A nanobody against a bacterial DUF302 protein

The target was a bacterial DUF302 domain-containing protein, possibly a single domain of a longer chain. The site was a largely helical surface with an adjoining loop, and the binder was a 118-residue nanobody. All structures and outcomes described here were computed, and none comes from an experiment.

Target sequence: MPDLIIKDSQLSVEEVIEKLKEAVPNNKFGILHSYDIKQTLAGKGQVLAEECHVFEICNPVVAKNILEKDMNLASVLPCRISVYTMDGATKVGMASPTKHIAQLTDLDLSLIIDPVEQALINIVDQSIA

Starting nanobody sequence: QVKLEESGGGLVQAGGSLRLSCAASGRTFGLKAMGWFRQTPGKERELVAAIRVRGPKTHYADSVKGRFTISRDNAKSTVYLQMNSLKPEDTAVYYCAALNRRTRQLYWGPGTQVTVSS

Modelled complex:
Amino acid sequence: MPDLIIKDSQLSVEEVIEKLKEAVPNNKFGILHSYDIKQTLAGKGQVLAEECHVFEICNPVVAKNILEKDMNLASVLPCRISVYTMDGATKVGMASPTKHIAQLTDLDLSLIIDPVEQALINIVDQSIA
Amino acid sequence: QVKLEESGGGLVQAGGSLRLSCAASGRTFGLKAMGWFRQTPGKERELVAAIRVRGPKTHYADSVKGRFTISRDNAKSTVYLQMNSLKPEDTAVYYCAALNRRTRQLYWGPGTQVTVSS
């Protein structure tokens, strides 16, 4: 089963990004870094026809709690949301923490991880509303 | 909806024991996990122990391993936290939490004070 959550929007990439930047803090997350992959590749001589933006986002309290429980989970943090074009539509995507992180540890972190996934889904939904 | 009712808190001397109980009522079929958080004034809530309602997964904070044991009685929709060898550092309000599988939201109990005197 795929562990990606992908949603379509009729909004432009630019409009989705504006809404995402509002939705992230409204859900108690912050944007740590953002990447314009098309622009980065072009600067290195590689042409990507589609738009591709990646946002590293974090709720610092949650991240600290997760890392205190299992530092190995640093390899799958922070959470990432992508905004890209495909087949003439804007798409917003993320990996599912409940499917990905929960399989990487024997610890039951579901009381922490599952609410994070719902908050990320809310952010995605608000970015395409 | 799910309602959580905690009991078993109180004042205890260091080295003593307490057993917390959290009874869940309402639509408990949809719960994925239950557990205990604790909070001292001015600090964030900390996950202390967790247990899946089905399956073997548990979790304990490092600060309580070997001293605290979480268990469940699924017929009563109740989880227990046996707290042994209590230390003054364990003083906190203890909150029961239950995770809704579908909505991924937590239900919270009102909290019970545990005070460990030296």

Residues are numbered sequentially along each chain, not by an antibody scheme. On the target, the loop ran from D106 to L109 and led into a helix bearing S110, L111, I112, D114, P115, E117, Q118 and I121. Helical residues V61, N65, E68 and K69 completed the site. Each trial was built on the best design so far and compared with it.

1. Following R104Q, predicted binding was greatly reduced. In the nanobody's CDR3, R104 had lain along target D114, E117 and Q118, with a salt bridge to E117 and a hydrogen bond to Q118. Glutamine is shorter and neutral, and the variant could not be placed reliably. This acidic stretch of helix probably needed arginine's reach and charge.

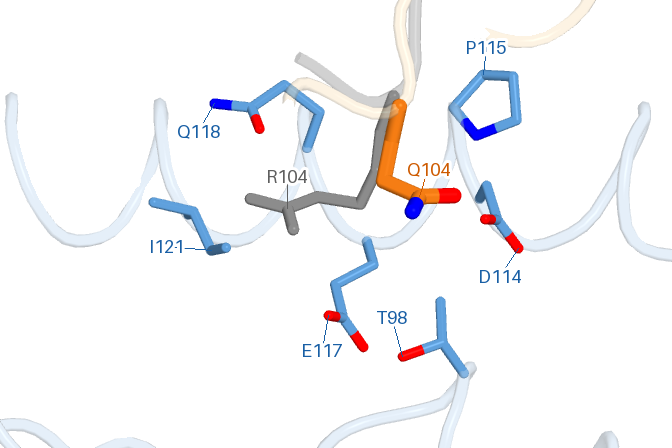
R104Q overlaid on the earlier pose near target D114, E117 and Q118, with the old side chain gray, the new one orange and target residues blue. Only one of the repeated predictions is pictured each time, with dashes for its possible hydrogen bonds; the text goes by what most predictions agree on, which may be fewer bonds.

2. The predicted effect of H59Y+Q105L was stronger binding, and both changes were carried forward. In CDR2, H59 had rested against target K69, D108 and L109, whereas tyrosine met K69, L107 and L109. In CDR3, Q105 had lacked a steady partner, and leucine now reached target Q118. Either could have helped by burying more nonpolar surface.

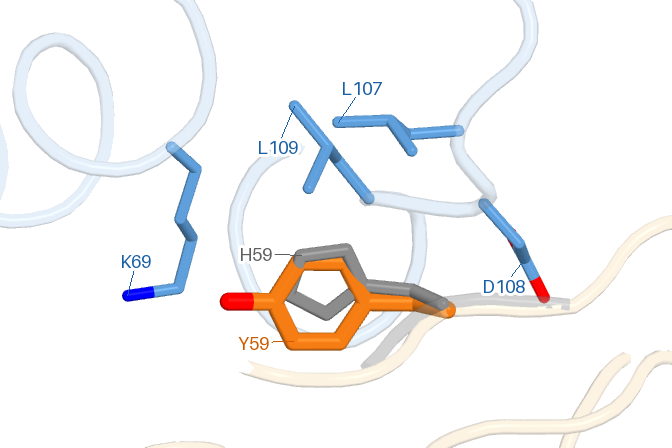
H59Y beside target K69, L107, D108 and L109.

3. Upon A50V+L99D, the complex was predicted to form far less readily, and no dependable pose emerged. Both A50 in CDR2 and L99 in CDR3 had touched target L111, and L99 also lay against S110 and D114. Valine may have crowded L111, while aspartate would have brought a negative charge close to D114.

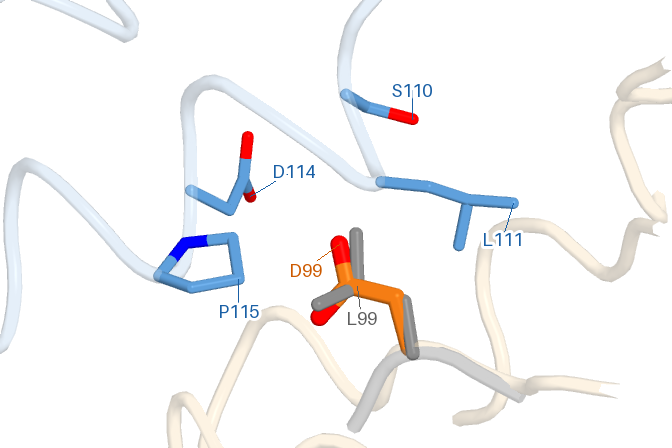
L99D overlaid on the earlier pose, with target S110, L111, D114 and P115.

4. Following K32R, modelled binding was reduced. K32 in CDR1 had both nestled against target D114 and formed a salt bridge with it. Arginine kept the bridge but lost the close packing. Charge alone was apparently not enough here, and the slimmer lysine seemed to fit better than a broad guanidinium group.

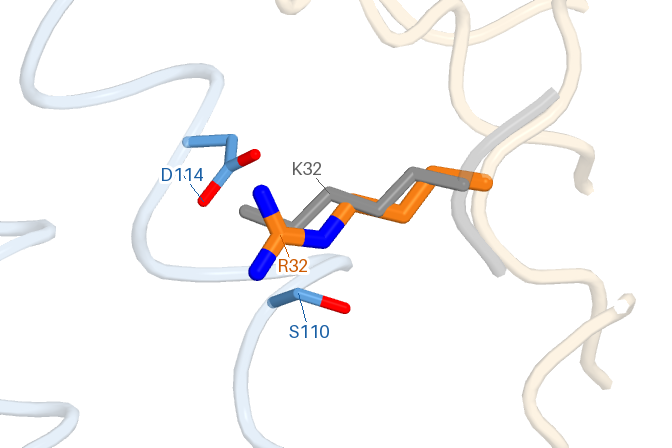
K32R beside target S110 and D114.

5. The expected effect of G35A+L106D was much weaker binding, with the nanobody's position left uncertain. G35 in CDR1 had only grazed target L111, while L106 in CDR3 covered L111 and P115. Burying a carboxylate against those nonpolar residues would be costly, although the methyl group added at position 35 may also have interfered.

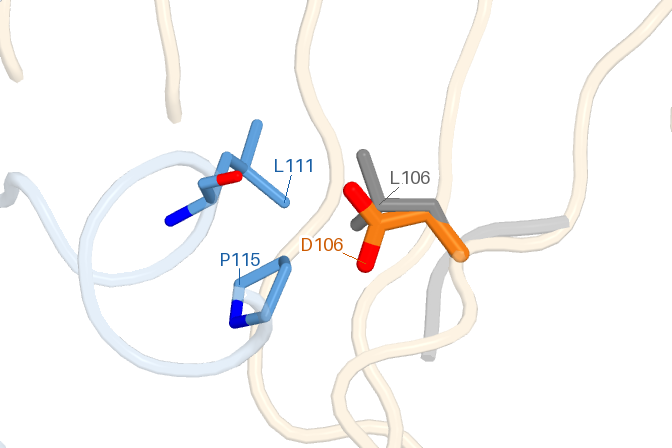
L106D overlaid on the earlier pose, with target L111 and P115.

6. Upon G30I+Y59H, the modelled complex formed less readily. Position 30 in CDR1 made no lasting contact as either glycine or isoleucine, and histidine at 59 met the same target residues as tyrosine had: K69, L107 and L109. The contacts therefore did not explain the decline. A smaller ring or a stiffer CDR1 might have been responsible.

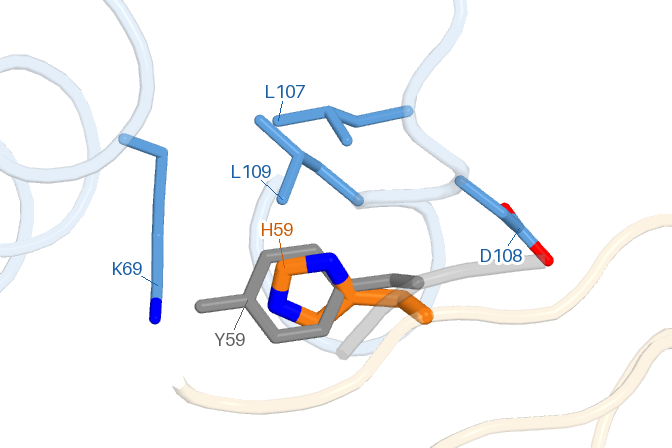
Y59H beside target K69, L107, D108 and L109.

7. Following A33S, predicted binding was enhanced, and the change was kept. A33 in CDR1 had simply touched target L111. Serine preserved that contact and added hydrogen bonds to target D108 and S110, while nanobody R52 gained a backbone hydrogen bond to D108. Nanobody L99 lost its contact with L111, as did L105 with Q118. The small hydroxyl seemed to more than compensate by satisfying polar groups right beside the target's leucine.

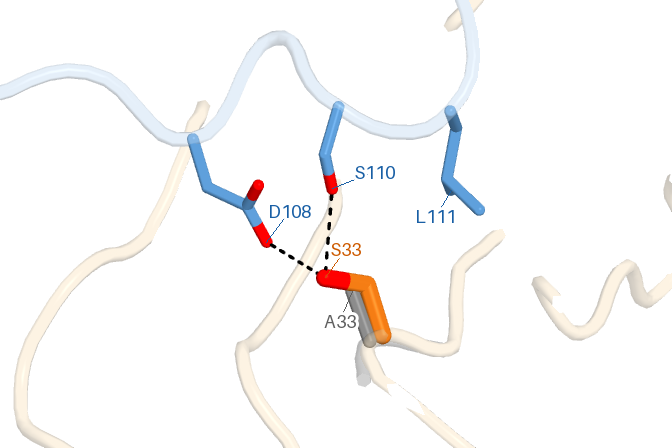
A33S beside target D108, S110 and L111.

8. The computed effect of S33A+Y59H was weaker binding. Alanine gave up the hydrogen bonds to target D108 and S110, and histidine kept L107 and D108 but lost K69 and L109. Nanobody L99 and L105 recovered their earlier contacts, but K32 left S110, and R52 and K57 lost hydrogen bonds involving backbone at target D108 and A102, respectively. This was consistent with the value of serine, though both reversions may have contributed.

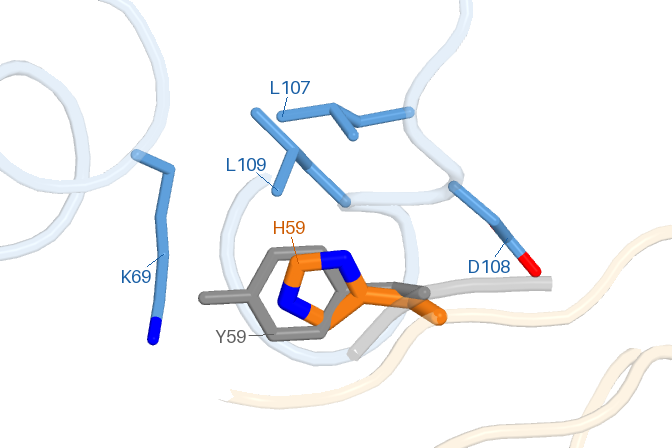
Y59H with target residues K69, L107, D108 and L109.

9. Upon K57N+Y59V, the complex was predicted to form more readily, and both CDR2 changes were retained. K57 had hydrogen-bonded to the backbone of target A102 and T105 and leaned on D106 and D108. The shorter asparagine bonded to the D106 backbone instead and stayed against D108. Valine kept tyrosine's contacts with K69, L107 and D108, but not L109. Framework residues R45 and L47 also gained backbone hydrogen bonds to target N65, although nanobody E46 came near the like-charged E68. The smaller side chains perhaps let the framework settle closer, but their individual effects were not separated.

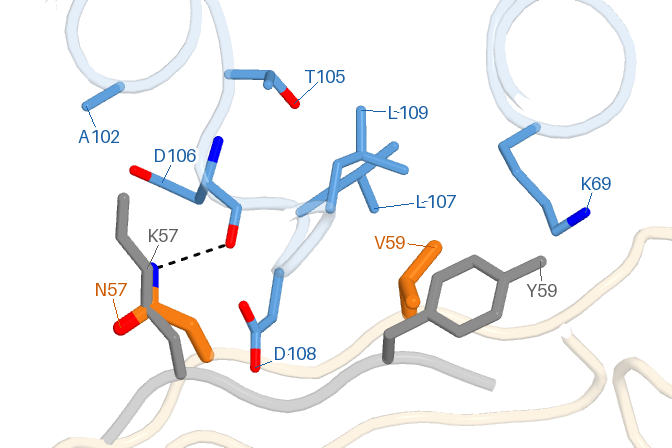
Y59V and K57N beside target K69, A102, T105 and the D106 to L109 loop.

10. Following S33D+N57Y, predicted binding fell sharply, and the complex had no well-defined arrangement. Aspartate replaced the hydroxyl that bonded to target D108 and S110 with a charge likely to repel D108. Tyrosine put a bulky ring where asparagine had bonded to the D106 backbone. Either could have disturbed the hold on the target loop.

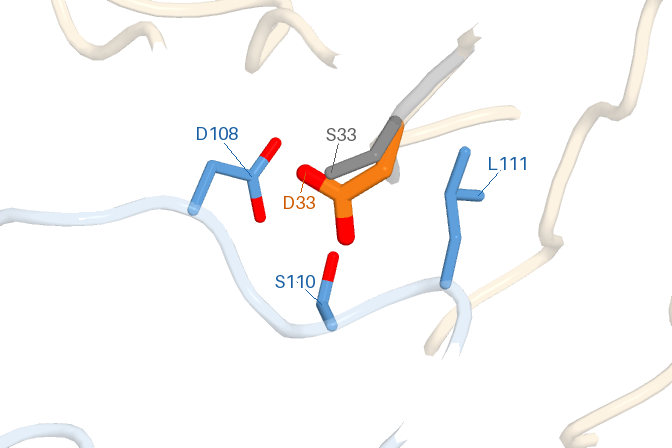
S33D overlaid on the earlier pose, with target D108, S110 and L111.

11. The predicted effect of R52Q+L105I was far weaker binding, and the variant could not be positioned with confidence. R52 in CDR2 had held target D108 through packing, a salt bridge and a backbone hydrogen bond, whereas L105 by now only brushed Q118. Losing the positive charge at 52 was the more plausible cause, though it was not tested alone.

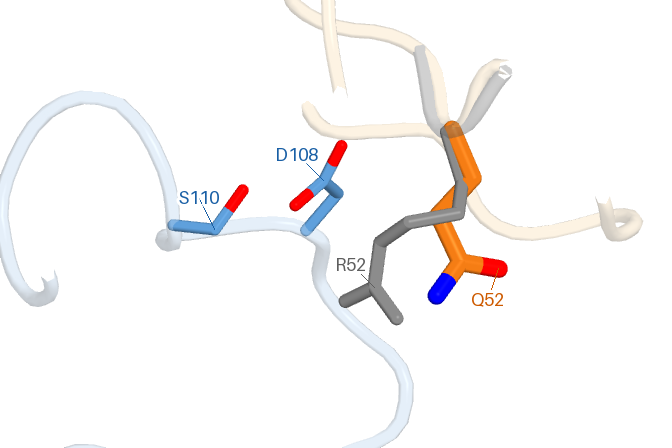
R52Q overlaid on the earlier pose, with target D108 and S110.

12. Upon G35L+A98P, the modelled complex formed much less readily and lacked a trustworthy pose. G35 and A98, the latter at the base of CDR3, had both sat at the fringe of target L111. Their slight contact need not have meant spare room: leucine may have filled space that L111 needed, and proline could have distorted the nanobody's backbone.

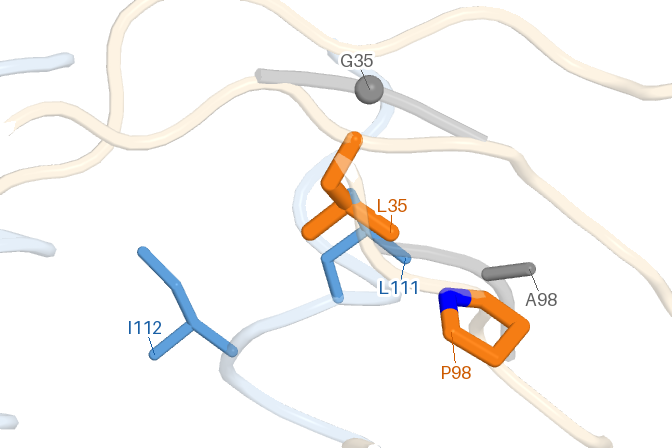
G35L and A98P overlaid on the earlier pose, with target L111 and I112.

13. Following T58S+L106M, computed binding was reduced. Serine in CDR2 kept threonine's backbone-to-backbone hydrogen bond with target D108, and methionine still covered L111 and P115. With the same partners retained, the contacts offered no explanation. Possibly the branched originals held their shapes better than the more flexible replacements.

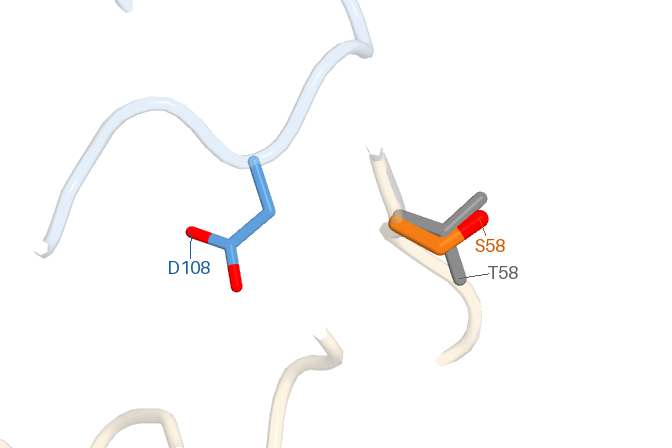
T58S beside target D108.

14. The expected effect of A97R+R104P was much weaker binding, with no convincing placement on the target. A long, charged side chain replaced A97 of CDR3, which had been marginally in contact with target L111. Proline at 104 could supply neither the salt bridge to E117 nor the hydrogen bond to Q118. The result agreed with trial 1, although crowding at 97 may have added to it.

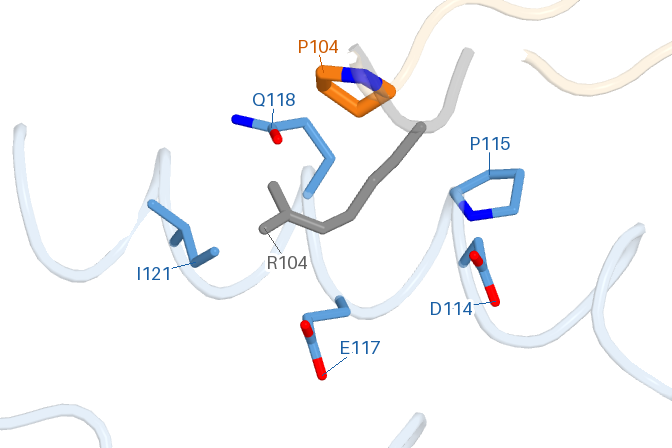
R104P overlaid on the earlier pose, with target D114, P115, E117, Q118 and I121.

15. Upon S33N+L106T, the complex was predicted to form far less readily, and its geometry was unresolved. Asparagine can make hydrogen bonds, but it may have been too large for serine's place among target D108, S110 and L111. Threonine, shorter and more polar than leucine, would probably have covered L111 and P115 less well.

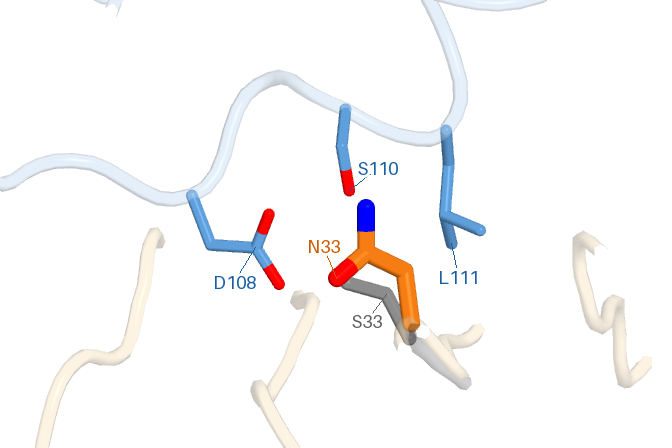
S33N overlaid on the earlier pose, with target D108, S110 and L111.

16. Following R52S+L99T, predicted binding dropped steeply, leaving no reliable model of the interface. Serine could not replace the salt bridge from R52 to target D108, and threonine offered less surface than L99 had laid against S110 and D114. As in trial 11, a poor outcome accompanied the loss of R52, again alongside a second change.

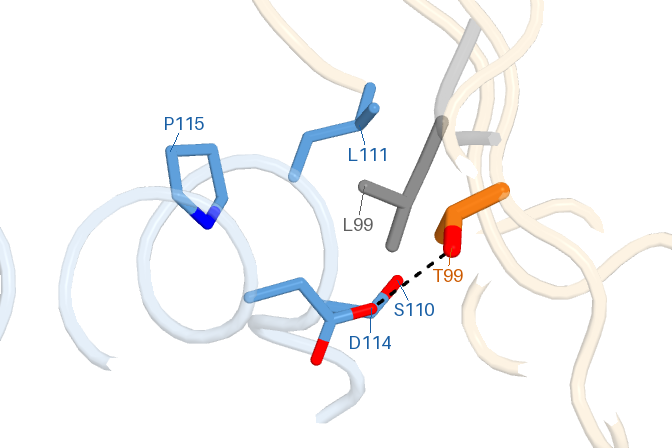
L99T with target S110, L111, D114 and P115.

17. The computed effect of A50V alone was far weaker binding, and the nanobody found no secure position. A50 had been in direct contact with target L111. Valine is also nonpolar, so its added bulk and branching were the probable trouble. This suggested that A50V could have sufficed for the decline in trial 3, leaving the effect of L99D unknown.

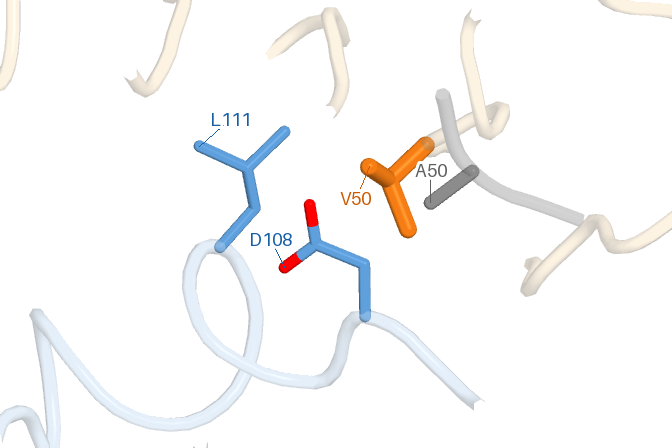
A50V with target D108 and L111.

18. Upon L99G+R104L, the modelled complex formed much less readily, and its pose was doubtful. Glycine removed the CDR3 side chain that had lain against target S110 and D114. Leucine at 104 offered nonpolar bulk but nothing to pair with E117 or Q118. Like glutamine and proline before it, it lacked arginine's charge.

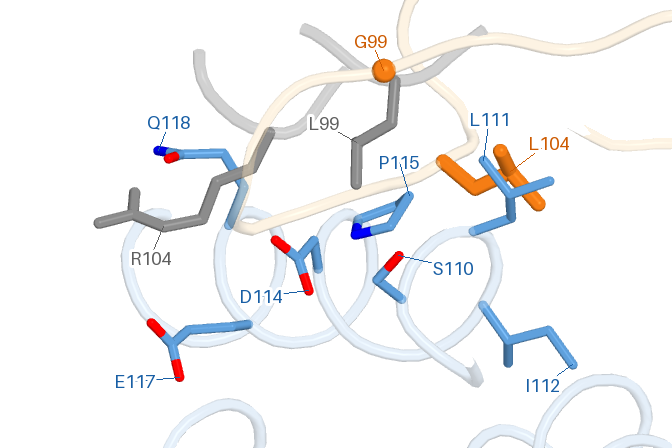
R104L and L99G overlaid on the earlier pose, with target S110 to I112, D114, P115, E117 and Q118.

The best design overall came from trial 9 and differed from the start by A33S+K57N+H59V+Q105L. It was predicted to bind far better than the starting nanobody, and its interface was modelled with confidence.

Final nanobody sequence: QVKLEESGGGLVQAGGSLRLSCAASGRTFGLKSMGWFRQTPGKERELVAAIRVRGPNTVYADSVKGRFTISRDNAKSTVYLQMNSLKPEDTAVYYCAALNRRTRLLYWGPGTQVTVSS

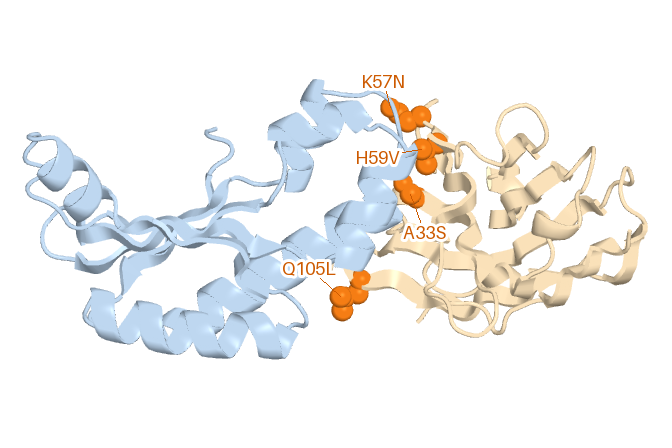
The whole final complex, with the target pale blue, the nanobody pale orange and the side chains that differ from the start as orange spheres.

For this target, the predictions favored a close-fitting, mostly nonpolar cradle for L111, formed by nanobody S33, F37, A50 and L106, with L47 against neighboring I112. Alanine at 50 was clearly preferred to valine. Paired changes also argued for keeping positions 35, 97 and 98 small and retaining leucine at 99 and 106.

Around that cradle, the predictions favored positive side chains facing the target's acids: K32 at D114, R52 at D108 and R104 at E117. Single changes supported arginine over glutamine at 104, lysine over arginine at 32, and serine over alanine at 33, where a small hydroxyl could bond to D108 and S110. Along the target loop, the preferred combination was a short polar residue at 57, the backbone hydrogen bond of T58 and a compact nonpolar residue at 59, with the framework meeting target V61, N65 and K69. The things to avoid, by these predictions, were extra bulk around L111, acidic side chains beside L111 or D108, and the loss of either interface arginine.